Researcher: The target is a DUF3244 domain-containing protein from Muribaculaceae: MKHFLCAIMMIFSLALFAKEKPINVEQSKEQQTIVDRSLGYSPYVTIDDNDVLRVYGEYSDNVTVVVFKNNNMVWSGYPSSTNNQCQEFTVTGLTKGINYTLYLNIDETTYIGNFVK

The starting nanobody, numbered sequentially along its chain, is: DVQLVESGGGLVQPGGSLRLSCAASGRTLSDYTMGWFRQAPGKEREFIGAINWRNGFTYYALSEYGRFTISRDNSKNTLYLQMNSLRPEDTAVYYCAALRLGKGASESGSAYWGQGTLVTVSS

The predicted pose of the binder on its target:
């Protein structure tokens, strides 16, 4: 019974992992083409409860993120880690309940979205 | 610490051009994202655009990127804003700012602002 209780507590601890929420991003208007708009593709982007922002898709050496609160830059950076599916950014300085604007640059293309922490 | 000093503001007629400069001192800029902002009287501060100093990539908040161009001169540690086809609504105090990459703006030693330079566009 002791091993079963330990296993339950370990499973319960794993269930506390932060969940990802999608951020809807759109390519900036000046960089869109008719072909790109007709395809409707944007990168898949999420942020979790630990403020890890994930950019899914094909790897690029030139991915950066800038986060704004209103019109003030509050964070910017390169990926802190990369795995087989995404490039990750550990964002700091976010406050729960606040609306933020995301600027995502992939190579020479800029994507813009909004999220609430 | 980074110190930022804007210059190049002044009075210009509509349709004119100005180039603003932001001279940085104190540290190398390779670890910074640098940006231009403006604040018109009675308005909230507005983001114009930014450059990642290390790789030179620029991005802009304004819907018409063709009027304003951000550039840098790494040898002079200086950020530029080229403003063309100026309109009276471009009248504002223009600020440059630096944010250290991988840091939040509220962290010590991570974000710096210049004092601003006034641009007045009037006929």
């Amino acid at each position: 019974m002791k091993h079963f209780l330990c296993a339950i507590m370990m499973i319960f601890s794993l269930a506390l992992f932060a969940k990802e929420k999608p951020i809807n991003v759109e390519q900036s208007k000046e960089q869109q083409t008719i072909v790109d708009r007709s395809l409707g593709y944007s990168p898949y982007v999420t942020i979790d409860d630990n403020d890890v922002l994930r950019v899914y898709g094909e790897y690029s050496d030139n991915v950066t993120v800038v986060v704004f609160k209103n019109n003030n830059m509050v964070w910017s950076g390169y990926p802190s880690s990369t795995n087989n599916q995404c490039q990750e950014f550990t964002v700091t300085g976010l406050t729960k309940g606040i609306n933020y604007t995301l600027y995502l640059n992939i190579d020479e293309t800029t994507y813009i979205g909004n999220f609430v922490k | 610490d980074v110190q930022l000093v804007e210059s190049g503001g002044g009075l210009v007629q509509p349709g004119g051009s100005l180039r603003l400069s932001c001279a940085a001192s104190g540290r190398t800029l390779s670890d910074y994202t640098m940006g231009w902002f403006r604040q018109a009287p009675g308005k909230e501060r507005e983001f114009i655009g930014a450059i990642n100093w290390r790789n030179g990539f620029t991005y802009y908040a304004l819907s018409e990127y063709g009027r304003f161009t951000i550039s840098r001169d790494n040898s002079k540690n200086t950020l530029y804003l080229q403003m063309n086809s100026l309109r009276p609504e471009d009248t504002a105090v223009y600020y440059c700012a630096a944010l250290r990459l991988g840091k939040g703006a509220s962290e010590s030693g991570s974000a710096y602002w210049g004092q601003g330079t006034l641009v007045t566009v009037s006929s």

Modeller: All structures and binding outcomes here are computed predictions, with no measurement behind them.

Researcher: What does N52→R in the binder's CDR2 do?

Modeller: This mutant is predicted to bind far more weakly, so the starting design remains the running best. Binder N52 hydrogen-bonds to target Y78. A long, charged arginine may not fit there, but the mutant cannot be placed reliably on the target, so its contacts are unknown.

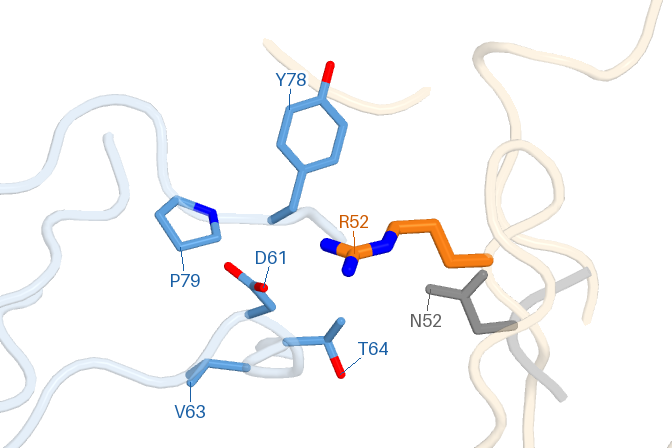
N52→R near target T64 and Y78, with the old side chain gray, the new one orange and target residues blue. Each close-up shows one of several predicted models, with close polar atoms joined by dashes; the text goes by what most predictions agree on, which may be fewer bonds.

Researcher: And G104→S in CDR3?

Modeller: The modelled interface improves, and this becomes the running best. Glycine's backbone hydrogen bond to target T92 gives way to serine packing against that residue. Binder L99 also gains contact with target V74, while binder E107 loses its hydrogen bond to T92. The added packing may outweigh the lost bonds.

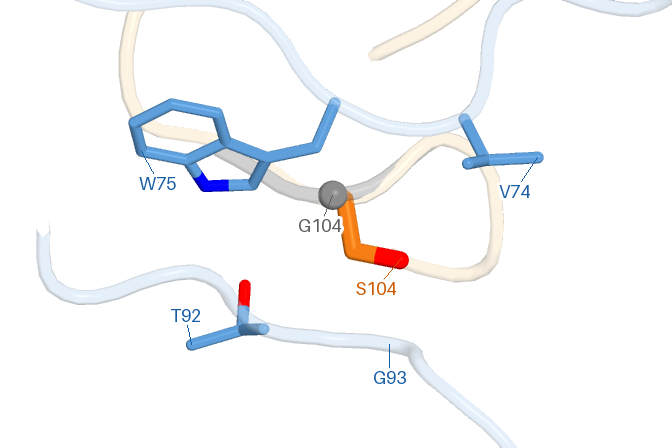
G104→S beside target V74, W75, T92 and G93.

Researcher: How does G35→A in CDR1 fare?

Modeller: Predicted affinity is about the same, so glycine stays. The added methyl turns a marginal contact with target M73 into packing, but binder R54 and L99 lose their respective contacts with target Y78 and V74, perhaps cancelling the gain.

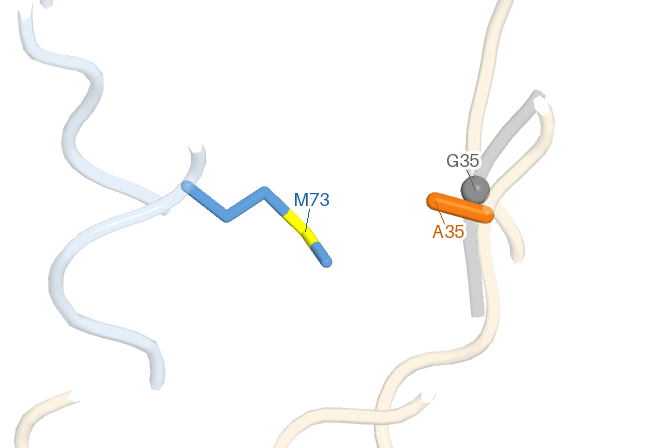
G35→A beside target M73.

Researcher: What about K103→T in CDR3?

Modeller: The modelled interface hardly changes, and lysine is kept. Either side chain only grazes target V74, W75, S76 and T92.

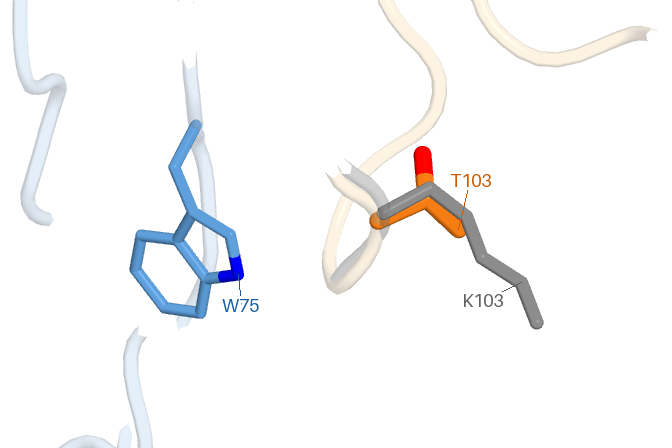
K103→T near target W75.

Researcher: What happens with T33→L in CDR1?

Modeller: Predicted affinity is lower, so the change is dropped. Threonine's hydrogen bond to target S76 is exchanged for leucine packing against target V66. Although the backbone of binder T58 gains a bond to target T110, CDR3 loses packing against target V74, W75 and T92. Leucine may unsettle that loop's fit.

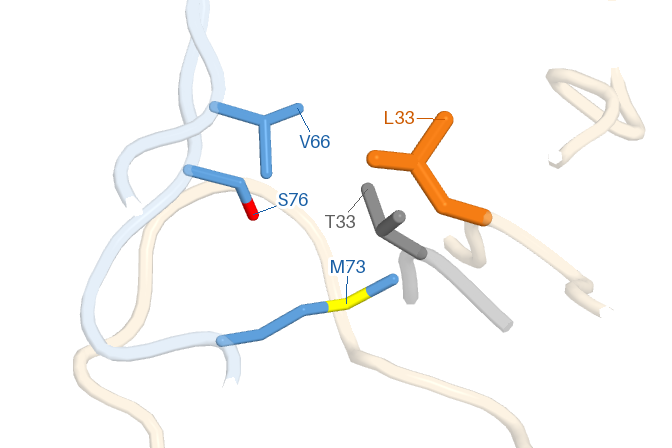
T33→L among target V66, M73 and S76.

Researcher: And A111→Y in CDR3?

Modeller: The mutant is predicted to bind more tightly and becomes the running best. Alanine has no lasting contact, whereas tyrosine reaches target M73, though binder R45 loses a hydrogen bond to target N72. Aromatic rings generally sit well against methionine, but that need not be what causes the gain.

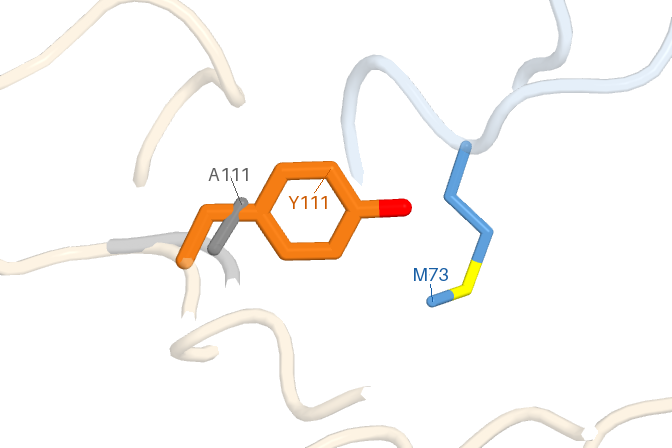
A111→Y beside target M73.

Researcher: What does S104→H do in that loop?

Modeller: Predicted affinity holds level, so serine stays. Histidine keeps the packing against target T92, extends it to V74 and G93, and hydrogen-bonds to the G93 backbone. These extra contacts bring no evident benefit.

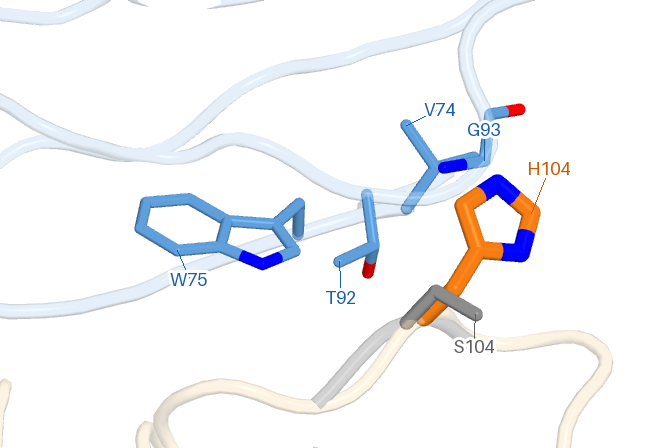
S104→H beside target V74, W75, T92 and G93.

Researcher: Back in CDR1, what about T33→I?

Modeller: It is predicted to bind about as tightly, and threonine remains. Like leucine, isoleucine trades the bond to target S76 for packing against V66, so losing that bond cannot alone explain leucine's result. Here the CDR3 contacts survive, perhaps because isoleucine shares threonine's branching near the backbone. Target N105 gains a bond to the binder's T58 backbone and loses contact with binder F57.

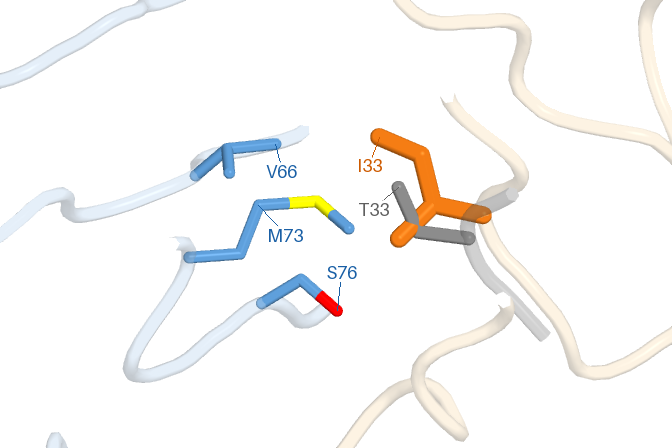
T33→I among target V66, M73 and S76.

Researcher: How does Y59→M in CDR2 turn out?

Modeller: The modelled interface improves greatly, giving a new running best. Methionine gives up tyrosine's hydrogen bond to target T64, keeps the packing against target V66, Y103 and N105, and adds T110. The neighbouring binder T58 backbone gains hydrogen bonds to N105 and T110, although binder F47 and F57 lose their respective contacts with target N71 and N105. A slimmer, flexible hydrophobic side chain may let this stretch of backbone settle closer.

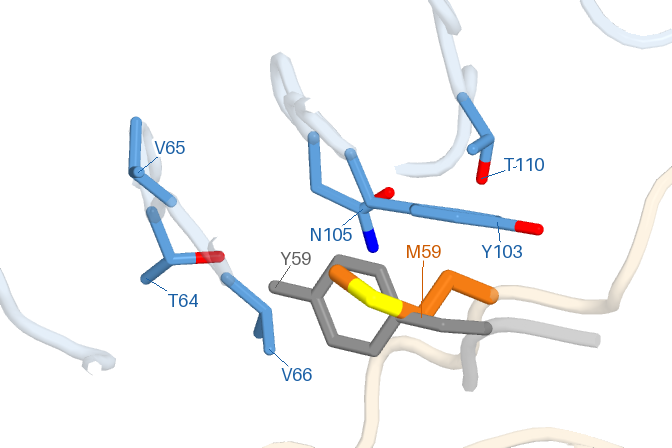
Y59→M among target T64, V66, Y103, N105 and T110.

Researcher: And K103→S in CDR3?

Modeller: There is little shift in predicted affinity, so lysine stays. Serine skims the same target residues, V74 to S76 and T92.

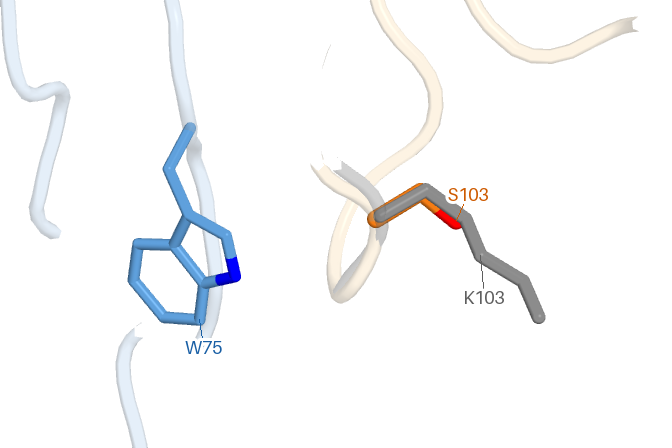
K103→S near target W75.

Researcher: What about nearby A105→S?

Modeller: The modelled interface is comparable, and alanine is retained. Both residues rest against target V74 and share a backbone-to-backbone hydrogen bond with it. Serine adds a bond to the target's M73 backbone while binder Y111 loses one there, which looks like an even trade.

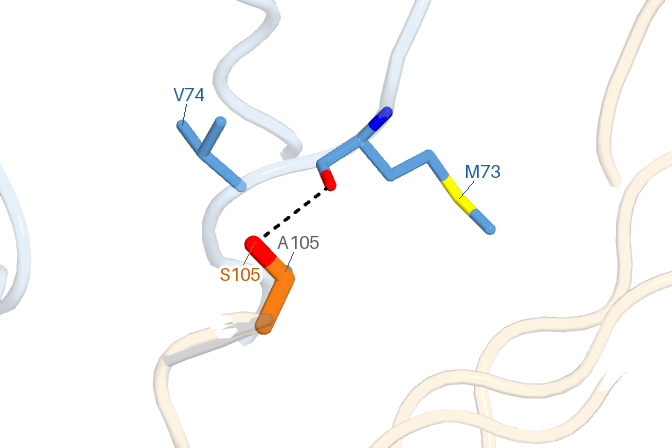
A105→S beside target M73 and V74.

Researcher: What comes of Y111→E?

Modeller: Predicted affinity barely moves, so tyrosine stays. At this stage tyrosine packs against target M73 and hydrogen-bonds to its backbone, while glutamate scarcely reaches it. Those contacts therefore seem dispensable here, despite the earlier gain with tyrosine.

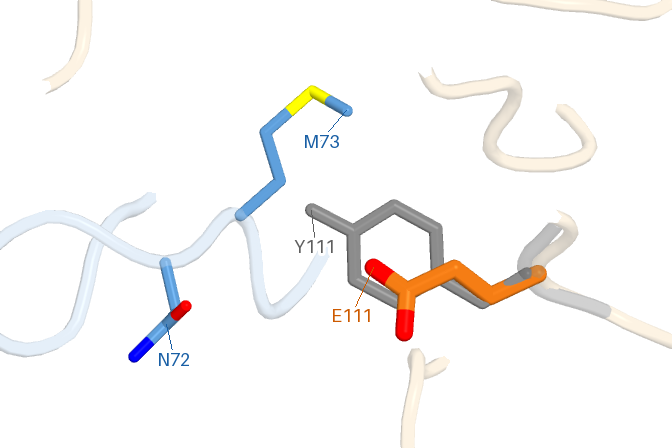
Y111→E near target N72 and M73.

Researcher: And L101→Q, also in CDR3?

Modeller: Predicted affinity is higher, making this the running best. Glutamine lies against target S76, G77 and Y78 just as leucine does. The new contacts arise in CDR2, where binder N55 packs against target N62 and hydrogen-bonds to Y78. A polar amide may suit this partly polar patch, or the benefit may come indirectly through N55.

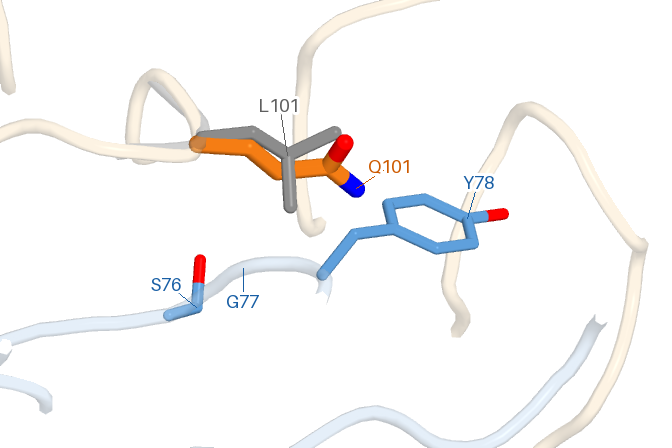
L101→Q beside target S76, G77 and Y78.

Researcher: What does the binder's E107→D in CDR3 do?

Modeller: The modelled interface is much the same, and glutamate remains. It only brushes target T92, so little seems lost when the shorter aspartate makes no persistent contact.

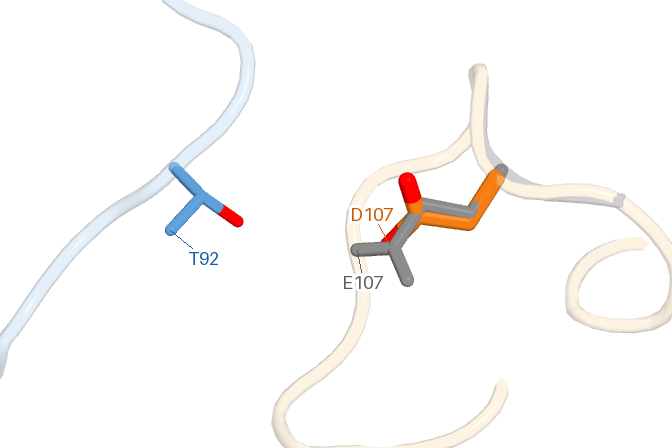
Binder E107→D near target T92.

Researcher: How about F57→L in CDR2?

Modeller: This mutant is predicted to bind similarly and is not carried forward. Leucine keeps phenylalanine's packing against target N62 and D107 but misses E108, and binder T58 loses its backbone bond to target T110. Neither loss appears costly.

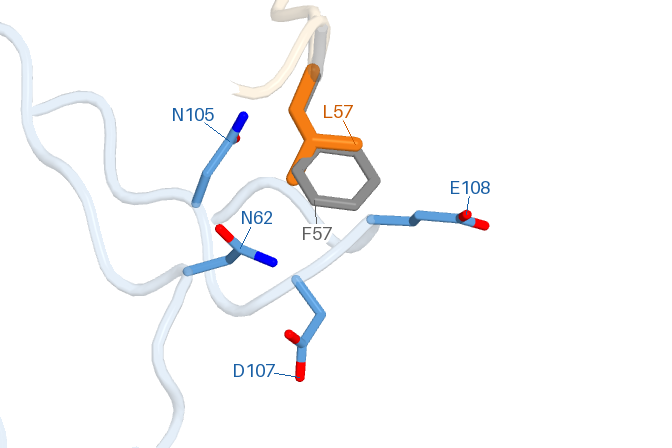
F57→L near target N62, N105, D107 and E108.

Researcher: And F57→Y?

Modeller: Predicted affinity is essentially unchanged, so phenylalanine stays. Both rings lie against target N62, D107 and E108, and the hydroxyl adds no hydrogen bond to the target.

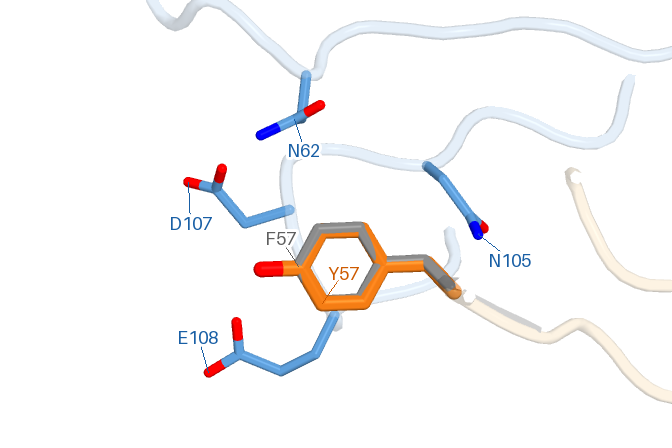
F57→Y near target N62, N105, D107 and E108.

Researcher: What happens with K103→G in CDR3?

Modeller: The modelled interface neither improves nor deteriorates appreciably, and lysine is kept. The same faint contacts with target V74 to S76 and T92 persist without a side chain, suggesting lysine contributes little.

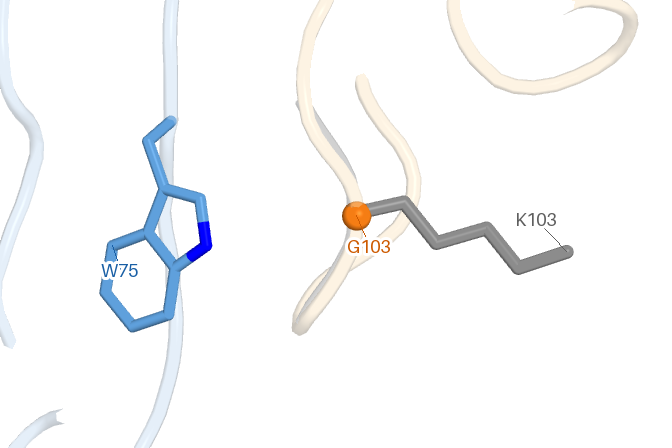
K103→G near target W75.

Researcher: What about N55→Q in CDR2?

Modeller: The modelled interface deteriorates, so asparagine stays. It hydrogen-bonds to target N62 and Y78, whereas glutamine only packs against Y78. Binder N52 also switches its hydrogen bond from Y78 to target T64. One extra methylene probably puts the amide out of register with this polar network.

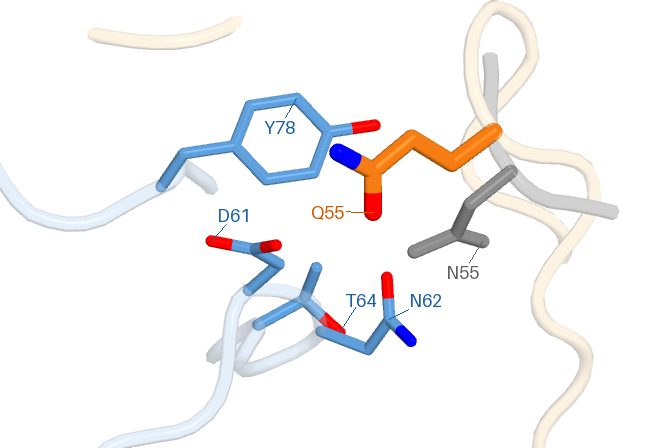
N55→Q among target D61, N62, T64 and Y78.

Researcher: And Y111→V in CDR3?

Modeller: It is predicted to bind about equally well, leaving tyrosine in place. Valine loses the packing against target M73 and finds no stable replacement. As with glutamate, that costs little, so the contacts do not explain tyrosine's earlier advantage over alanine.

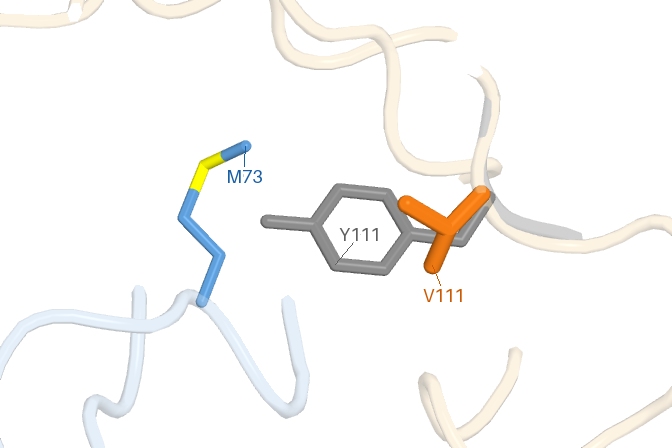
Y111→V near target M73.

Researcher: Which design is best overall?

Modeller: The one carrying Y59→M + L101→Q + G104→S + A111→Y, which has a confidently modelled interface and is predicted to bind far more tightly than the start: DVQLVESGGGLVQPGGSLRLSCAASGRTLSDYTMGWFRQAPGKEREFIGAINWRNGFTMYALSEYGRFTISRDNSKNTLYLQMNSLRPEDTAVYYCAALRQGKSASESGSYYWGQGTLVTVSS

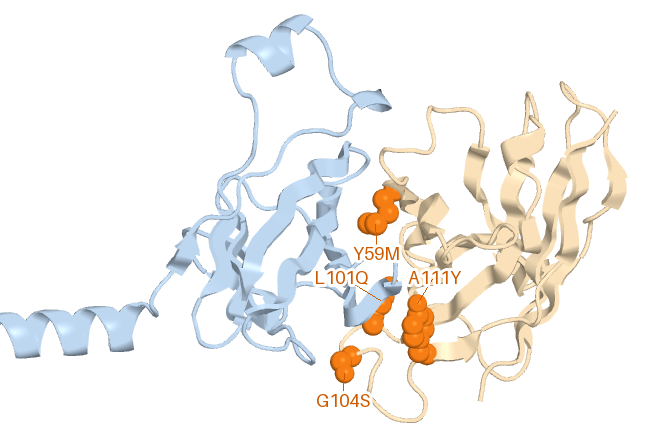
The whole final complex, with the target pale blue, the binder pale orange and the side chains that differ from the start as orange spheres.

Researcher: So what does this target want from a binder?

Modeller: The predictions favor hydrophobic packing combined with well-placed hydrogen bonds, many from the backbone. In CDR2, they favor flexible, hydrophobic M59 against target V66, Y103 and N105, with the binder's T58 backbone bonded to target N105 and T110. Short amides at binder 52 and 55 suit the patch around target Y78 and N62, while position 57 accepts phenylalanine, tyrosine or leucine.

In CDR3, the backbones of binder G102 and A105 pair with target S76 and V74. Glutamine is favored over leucine at 101, and serine over glycine at 104, where histidine does about as well. Binder L99 and framework F37 cover target M73, and binder F47 meets target F68 and Y103, though no mutant tests those three positions.

The changes to avoid, on these predictions, are arginine at binder 52, glutamine at 55 and leucine at 33, where threonine or isoleucine fits better. Binder positions 103 and 107 tolerate the substitutions tried, as does 111 in the later designs, and extra contacts alone do not ensure higher predicted affinity.